The target was a TNase-like domain-containing protein from Methanomicrobia, or possibly a single domain of it. Its binding site lay along a helix carrying exposed nonpolar and polar side chains, with loops and strands alongside.

Target sequence: MLAALVVGSCYAHPNEAKGTVKSISRGDTFVVDGVGQVRLADVVAPDVTSMDGVHSKQYALEQLLNVQVFLDMDNVTGYNPEGTTVCVVYLANPNGTPNLNRIYNRMIVDAGFARLADDGGNEFDPADWYPGENVTA

Starting binder, an 86-residue minibinder: SESEEMRRRKREVRDEIQMIMYQAMLRVLDEMKREMREAFRRRGEDSEDDDAEIDQLMDKIELPLHRIFQRFDRRLDRILDRIFGQ

Predicted complex (target, then binder):
């Protein structure tokens, strides 16, 4: 159980946060109330100057707009309120509790609206989002 | 081949029409937001509270517009299938 459950009302652990998605600019980029702009760790959505990018943004609108999310912020880059914070994003259950099995980073890739782009510049490993599927070593 | 070329042309036409419609929807949203902000400013109310109220209203409008766009996309696909024989 992460500290996010304990602080779900109004308090966040230094590298964890919670909030409602207020606006969406790309399938992989959106604003979380109380946090600022968030970008998905290790995921790249197409730019909205193409229809692929428009459809990616529409997926994000359908899944995230006005939805409470829990953020696991990258330890390497940290919380960046004046810029973009790199996160693994978890969806909340309808009752406001975290659903750690609903990893939005994985969901948008599986739906075909973004691709994995694991770079070595952050702490996250996308293989962790696919338990039991053992990616190659 | 003519079949592969026809599929490519169909995709190009669909993407262009969809982008035009999407951009038109975004311009309407942007215009509504500007008009609401101007109306609130003429009333002399607290701009921070007014901005939050406008943003909340825009969130409520954006989802129905998205669903309208999806219905347009499905109808466009059917029309283009008839035109291009797919």
């Amino acid at each position: 159980m992460l500290a996010a459950l304990v602080v779900g009302s109004c308090y966040a652990h230094p590298n964890e946060a919670k909030g409602t998605v207020k606006s969406i600019s790309r399938g992989d980029t959106f604003v979380v109330d109380g946090v600022g702009q968030v970008r998905l760790a290790d995921v790249v959505a197409p730019d909205v100057t193409s229809m692929d990018g428009v459809h990616s943004k529409q997926y994000a609108l359908e899944q995230l707009l006005n939805v409470q999310v829990f953020l696991d912020m990258d330890n390497v880059t940290g919380y960046n309120p004046e810029g973009t914070t790199v996160c693994v994003v978890y969806l909340a259950n309808p009752n406001g509790t975290p659903n750690l099995n609903r990893i939005y980073n994985r969901m948008i890739v599986d739906a075909g609206f973004a691709r994995l782009a694991d770079d070595g510049g952050n702490e996250f490993d996308p293989a962790d989002w696919y338990p039991g599927e053992n990616v190659t070593a | 081949s003519e079949s592969e070329e026809m599929r490519r042309r169909k995709r190009e036409v669909r993407d262009e029409i969809q982008m035009i419609m999407y951009q038109a929807m975004l311009r309407v949203l942007d215009e509504m937001k500007r008009e609401m902000r101007e109306a609130f400013r003429r009333r002399g109310e607290d701009s921070e509270d007014d901005d939050a109220e406008i943003d909340q209203l825009m969130d409520k409008i954006e989802l129905p517009l998205h669903r309208i766009f999806q219905r347009f996309d499905r109808r466009l696909d059917r029309i283009l299938d008839r035109i291009f024989g797919q």

All structures and changes in binding described here were computed, not measured. At the start, binder helix 1 covered target M51 and V54 using D15, Q18, M19 and Y22. In helix 2, binder E62 and L63 lay against target L61, and binder H66 and F69 against target Q58. Each variant was made from the running best and compared with it, and all substituted positions are the binder's.

The first variant, E to W at position 62, H to E at 66 and D to Y at 73, was predicted to bind worse. It placed a bulky ring where the binder had met target L61 and an acid where it had met target Q58, while position 73 had only grazed target H55. No reliable complex was obtained, so the effects could not be separated.

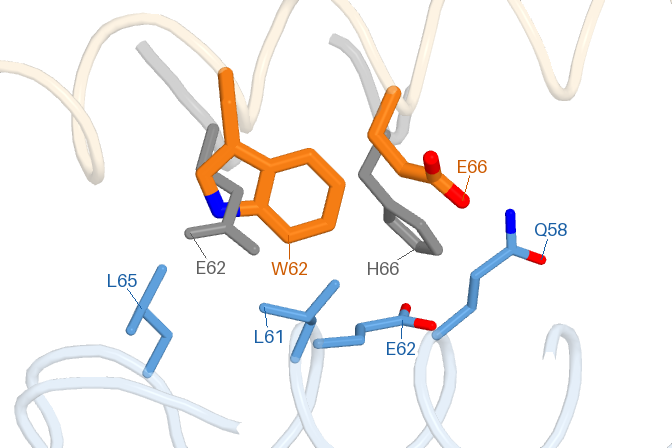
Binder E62 to W and H66 to E, overlaid on the earlier pose near target Q58, L61 and E62, with old side chains gray, new ones orange and target residues blue. Here and below, any dashes link polar atoms that lie close in one sampled model; only those that persist from model to model count as bonds in the text.

Changing D to S at position 15, Y to R at 22 and E to R at 62 was strongly disfavored by the calculation. The original residues had rested on target M51, V54 and L61, respectively. The variant had no well-defined pose, possibly because arginine suits these nonpolar partners poorly.

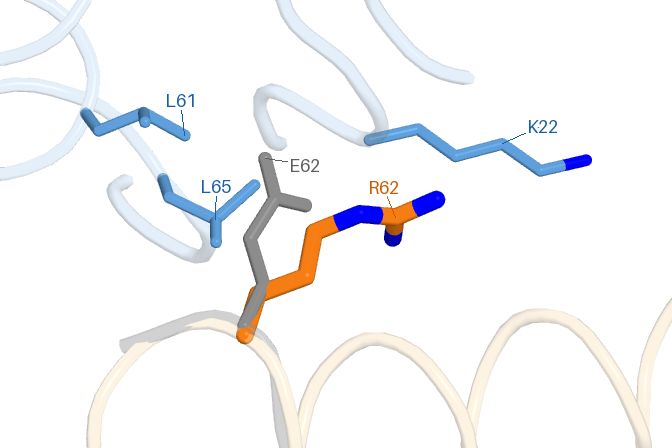
Binder E62 to R, overlaid on the earlier pose near target K22, L61 and L65.

A variant with M to Q at position 19, Y to D at 22 and R to H at 67 came out behind in the prediction. Binder M19 and Y22 had together covered target S50, M51 and V54, whereas R67 scarcely reached target E62. The binder could no longer be placed with confidence, perhaps because the polar replacements offered less nonpolar surface.

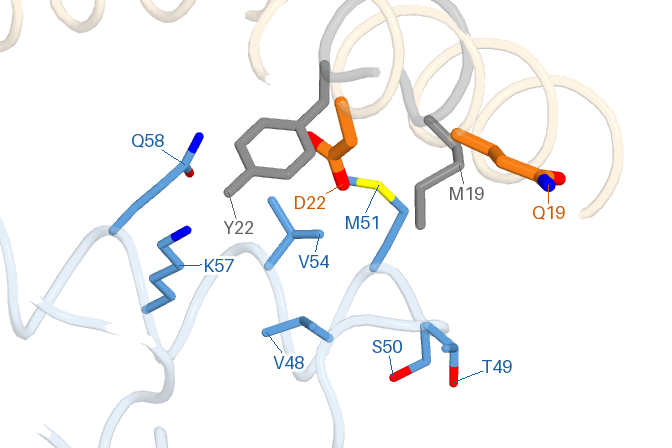
Binder M19 to Q and Y22 to D, overlaid on the earlier pose near target S50, M51 and V54.

The combination of D to E at position 55, L to I at 63 and D to P at 73 was computed to be unfavorable. Of these residues, only binder L63 had a substantial contact, with target L61. The pose became uncertain. Proline may have disrupted helix 2, or isoleucine may have fitted less well than leucine.

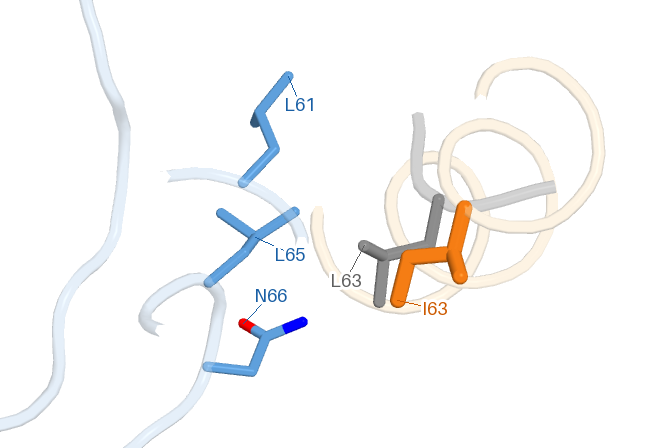
Binder L63 to I, with target L61, L65 and N66.

With A to L at position 52, Q to L at 56 and H to L at 66, the binder was predicted to bind far better, and this variant became the running best. Positions 52 and 56 had previously made no stable contact. Binder L52 now lay against target K22 and D33, while L56 met target K22, L65 and N66 and formed a backbone-to-backbone hydrogen bond with that lysine. Binder L66 retained the contact with target Q58.

Binder E53 also gained a salt bridge to target K22, and binder K60 reached target L65 and N66, although binder D15 drew away from target M51. Leucine favors helices and can pack against the hydrocarbon stem of lysine, which plausibly helped extend the interface onto the strands. No single substitution could be credited.

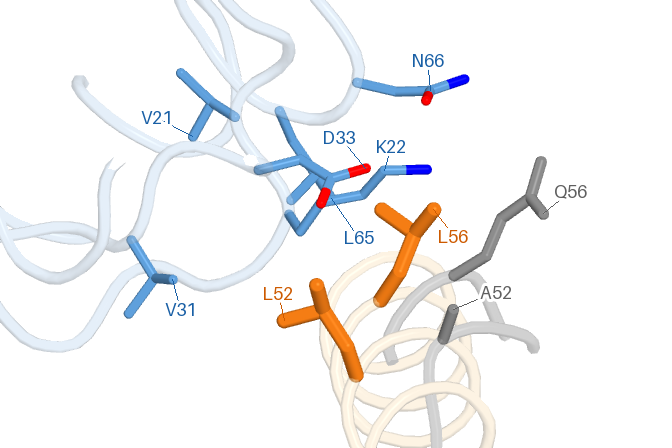
Binder Q56 to L and A52 to L near target K22, D33, L65 and N66, with the old binder overlaid on the new pose.

Substituting L to E at position 56, L to R at 63 and R to K at 67 was computed to be highly unfavorable. Binder L56 had covered target K22, L65 and N66, binder L63 had met target L61 and E62, and R67 was peripheral. No dependable pose remained, consistent with a cost for placing charges against target leucines.

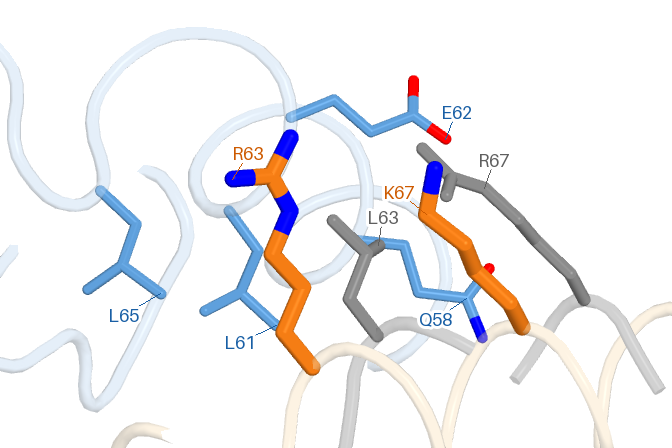
Binder L63 to R and R67 to K, with target Q58, L61, E62 and L65.

The variant carrying Y to K at position 22, D to L at 55 and K to L at 60 fell far behind in the prediction. It removed the ring over target V54, an acid at the edge of target K22 and S23, and the lysine lying on target L65 and N66. The added leucines evidently did not compensate, and the binding mode was unresolved.

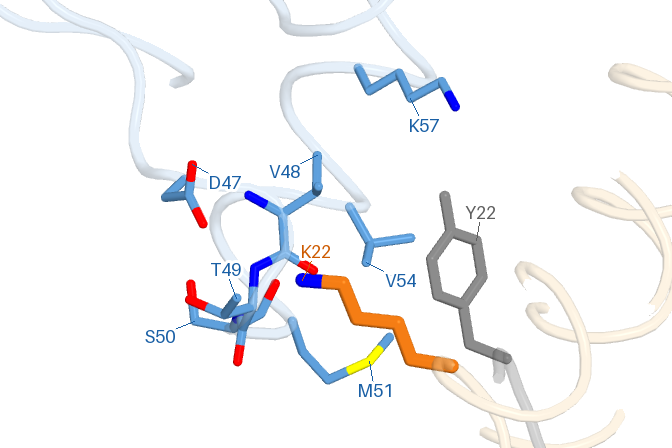
Binder Y22 to K, overlaid on the earlier pose near target M51, V54 and K57.

The calculation strongly disfavored L to Y at position 52, D to I at 59 and R to H at 67. Binder D59 had hydrogen-bonded to the backbone of target I24, which an isoleucine side chain cannot do. Binder I59 instead lay against target K22, L65 and N66, while Y52 only brushed target D33 and H67 remained marginal. The pose shifted, and target K22 lost both its salt bridge to binder E53 and its backbone bond to binder L56. New packing on target M51, Q58 and E62 apparently did not offset these losses.

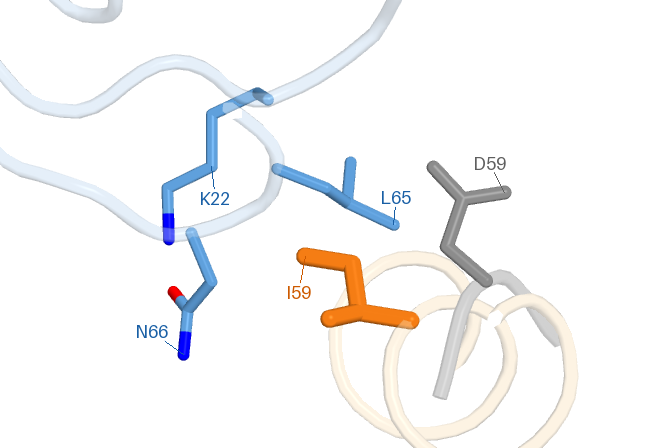
Binder D59 to I near target K22, L65 and N66, with the old binder overlaid on the new pose.

Much worse binding was predicted for D to L at position 55, D to I at 59 and R to K at 67. Positions 55 and 67 had made only glancing contacts, but the side chain that bonded to target I24 was again removed. No reliable pose emerged. An exposed backbone group may need a polar partner once the binder covers it.

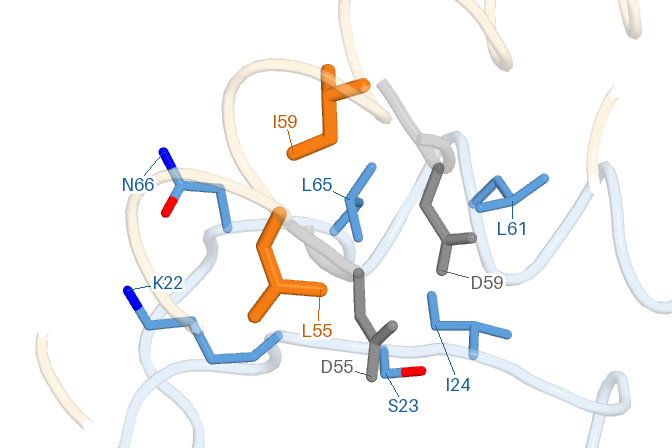
Binder D59 to I and D55 to L, overlaid on the earlier pose near target K22, S23, I24 and L65.

A variant with Y to F at position 22, E to H at 53 and Q to H at 70 was strongly disfavored by the calculation, and its placement was uncertain. Phenylalanine preserved the ring that had covered target V54, and binder Q70 had only skimmed target Q58. Losing the acid paired with target K22 was therefore a plausible cause, though the tyrosine hydroxyl may also have mattered.

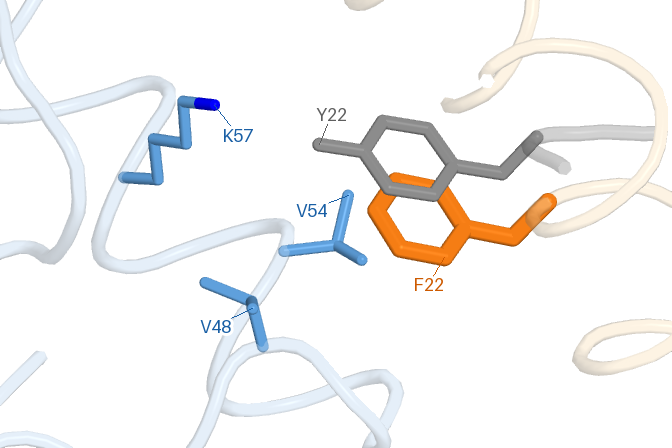
Binder Y22 to F, with target V48, V54 and K57.

Changing M to Q at position 6, E to L at 45 and D to E at 49 left predicted binding essentially unchanged. None of these positions, in helix 1, a loop and helix 2, respectively, held a stable target contact before or after. Binder D55 settled against target S23 and binder R67 formed a salt bridge with target E62, but the variant was not carried forward.

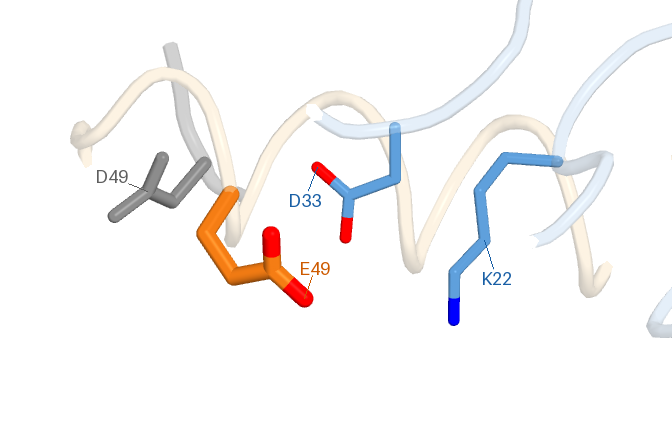
Binder D49 to E, with target K22 and D33.

The set E to D at position 53, D to M at 59 and R to H at 67 was predicted to bind worse. Binder D53 kept the salt bridge to target K22, and H67 stayed peripheral. Binder M59 spread across target V21 to I24, L61 and L65 but lacked the hydrogen bond to the target backbone. Binder L56 also lost contact with target L65 and N66, and binder K60 with target N66, suggesting that methionine's broader packing displaced its neighbors.

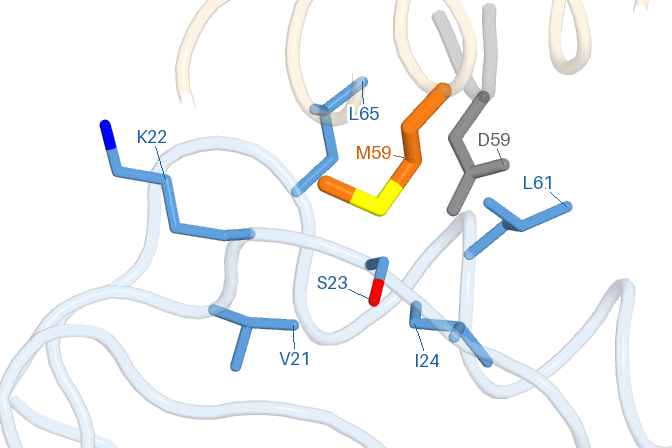
Binder D59 to M, with target V21, K22, S23, I24, L61 and L65.

The variant with L to K at position 26, E to L at 45 and I to V at 54 came out ahead in the prediction and became the running best. None of the old residues had stably contacted the target. Among the new ones, only binder K26 approached it, near the like-charged target K57. Binder D55 gained contact with target S23 and binder R67 a salt bridge to target E62, while binder K60 left target L65 and binder E62 left target L61. The same two gains had appeared in the earlier, neutral variant containing L45, so the contacts did not explain the improvement.

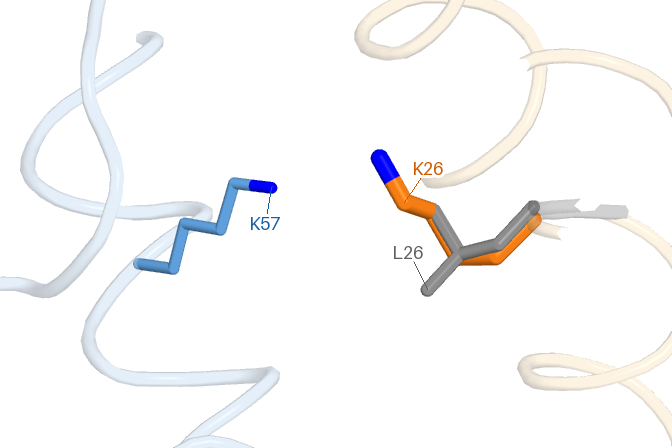
Binder L26 to K, with target K57.

Substituting D to M at position 15, K to R at 26 and E to M at 53 was computed to be highly unfavorable. Binder M15 made fuller contact with target M51, and R26 kept a positive charge near target K57. Binder M53, however, had no lasting contact, making the lost salt bridge to target K22 the likeliest explanation.

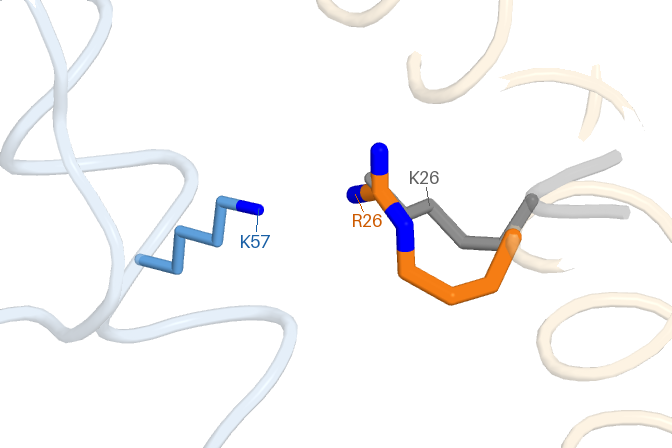
Binder K26 to R, with target K57.

The binder with L to D at position 52, L to E at 56 and R to Q at 67 was predicted to bind far worse. Binder D52 no longer engaged target K22 or D33, and E56 only grazed target K22 and N66, without the backbone bond. Binder Q67 could not maintain the salt bridge to target E62, and contacts of binder D55 and K60 were also lost. Despite its charge, target K22 appeared to be better served by leucines at 52 and 56 than by more acids.

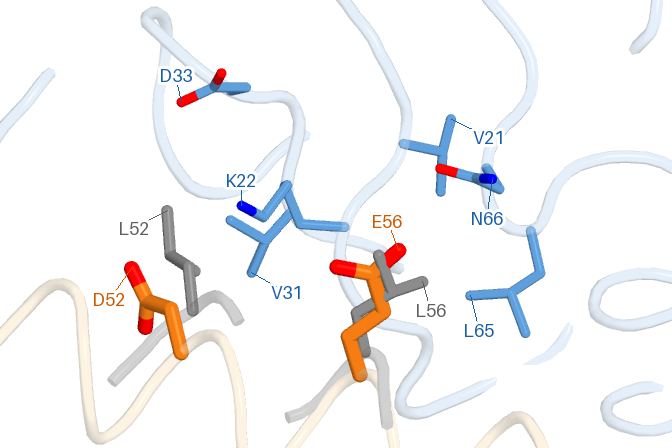
Binder L56 to E and L52 to D, with target K22, D33, L65 and N66.

The calculation disfavored E to D at position 53, D to E at 59 and K to A at 60. Binder D53 preserved the salt bridge to target K22, while E59 kept the bond to target I24 and added a salt bridge to target K57. Binder A60 gave up the lysine's contact with target N66. That loss, or less suitable lengths of the two acids, may have outweighed the new ion pair.

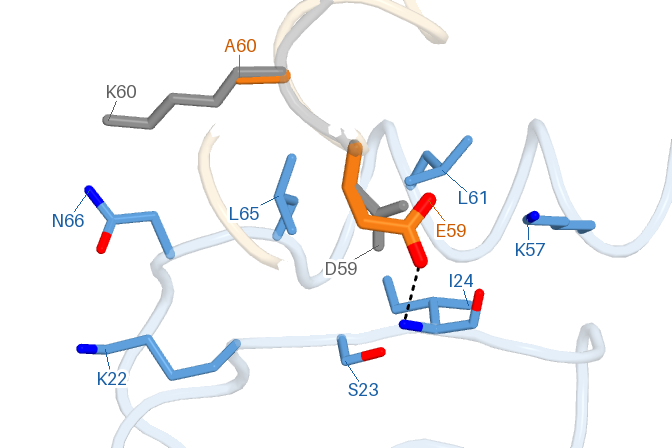
Binder D59 to E and K60 to A, with target K22, I24, K57, L65 and N66.

Combining L to I at position 52, L to D at 66 and Q to N at 70 put the binder far behind in the prediction, with no trustworthy pose. Binder L52 had lain on target K22 and D33, while binder L66 had packed against target Q58 and Q70 had hydrogen-bonded to it. The shorter replacements at 66 and 70 may have failed to reach that glutamine, and all three new residues are poorer helix formers.

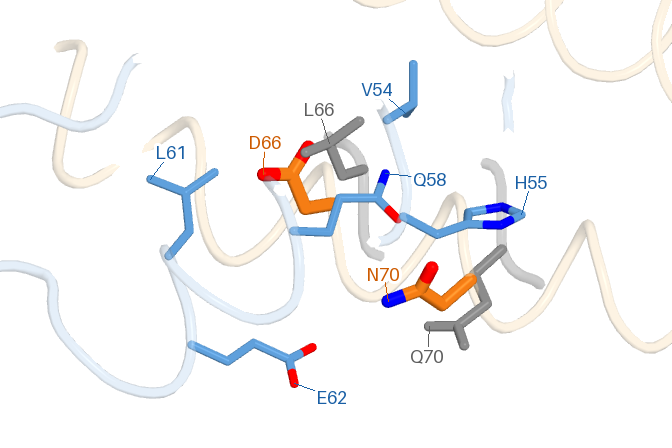
Binder L66 to D and Q70 to N, with target H55, Q58, L61 and E62.

A variant with Y to K at position 22, K to F at 60 and E to K at 62 was strongly disfavored by the calculation. It replaced the residues contacting target V54 and N66 and reversed the charge of binder E62, which in the running best formed a salt bridge with target K57. The pose was unresolved, possibly reflecting repulsion from that lysine and loss of the aromatic contact.

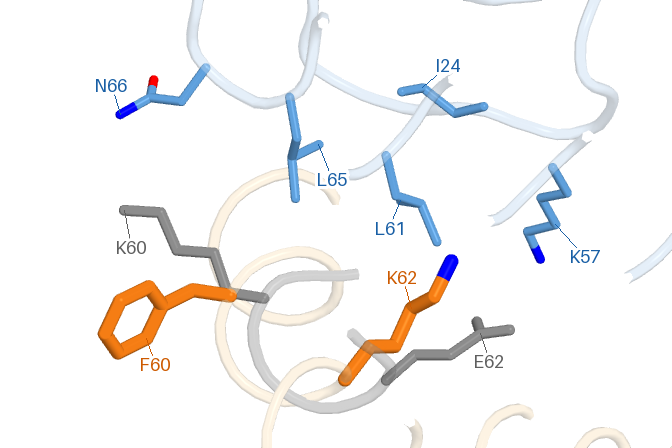
Binder K60 to F and E62 to K, overlaid on the earlier pose near target K57, L61, L65 and N66.

The best design overall carried L to K at position 26, E to L at 45, A to L at 52, I to V at 54, Q to L at 56 and H to L at 66. It had a confidently modelled interface and was predicted to bind far better than the starting binder.

Final sequence: SESEEMRRRKREVRDEIQMIMYQAMKRVLDEMKREMREAFRRRGLDSEDDDLEVDLLMDKIELPLLRIFQRFDRRLDRILDRIFGQ

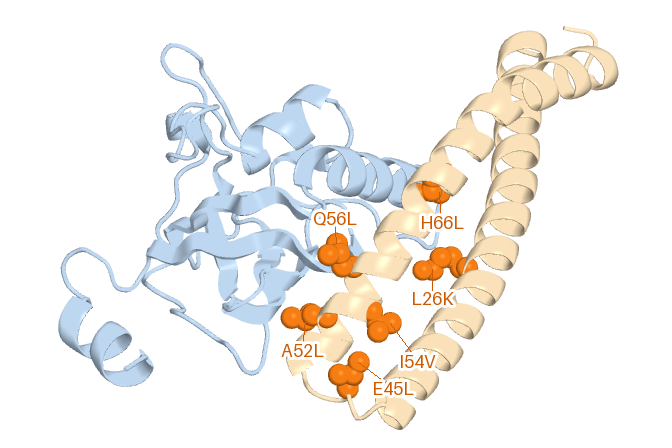
The final complex, with the target pale blue, the binder pale orange and side chains that differ from the start shown as orange spheres.

Because substitutions were always made in groups, preferences at individual positions remained inferences. The predictions favored a binder whose helix 2 ran from the target's strands to its helix. On the strand side, they favored leucines at binder positions 52 and 56 around target K22, an acid at 53 to pair with that lysine, aspartate at 59 for the backbone of target I24, and lysine at 60 against target N66. Along the target helix, they favored leucines at binder positions 63 and 66 against target L61 and Q58, flanked by binder E62, R67 and Q70 as polar partners for target K57, E62 and Q58, respectively. In helix 1, binder Q18, M19 and Y22 covered target M51 and V54.

The predictions disfavored variants that put charges in place of the interface leucines or binder Y22, removed the acid at 53, made position 59 nonpolar or made position 62 positive. Overall, they favored nonpolar packing with specific polar partners retained, and extra contacts did not make up for losing those partners.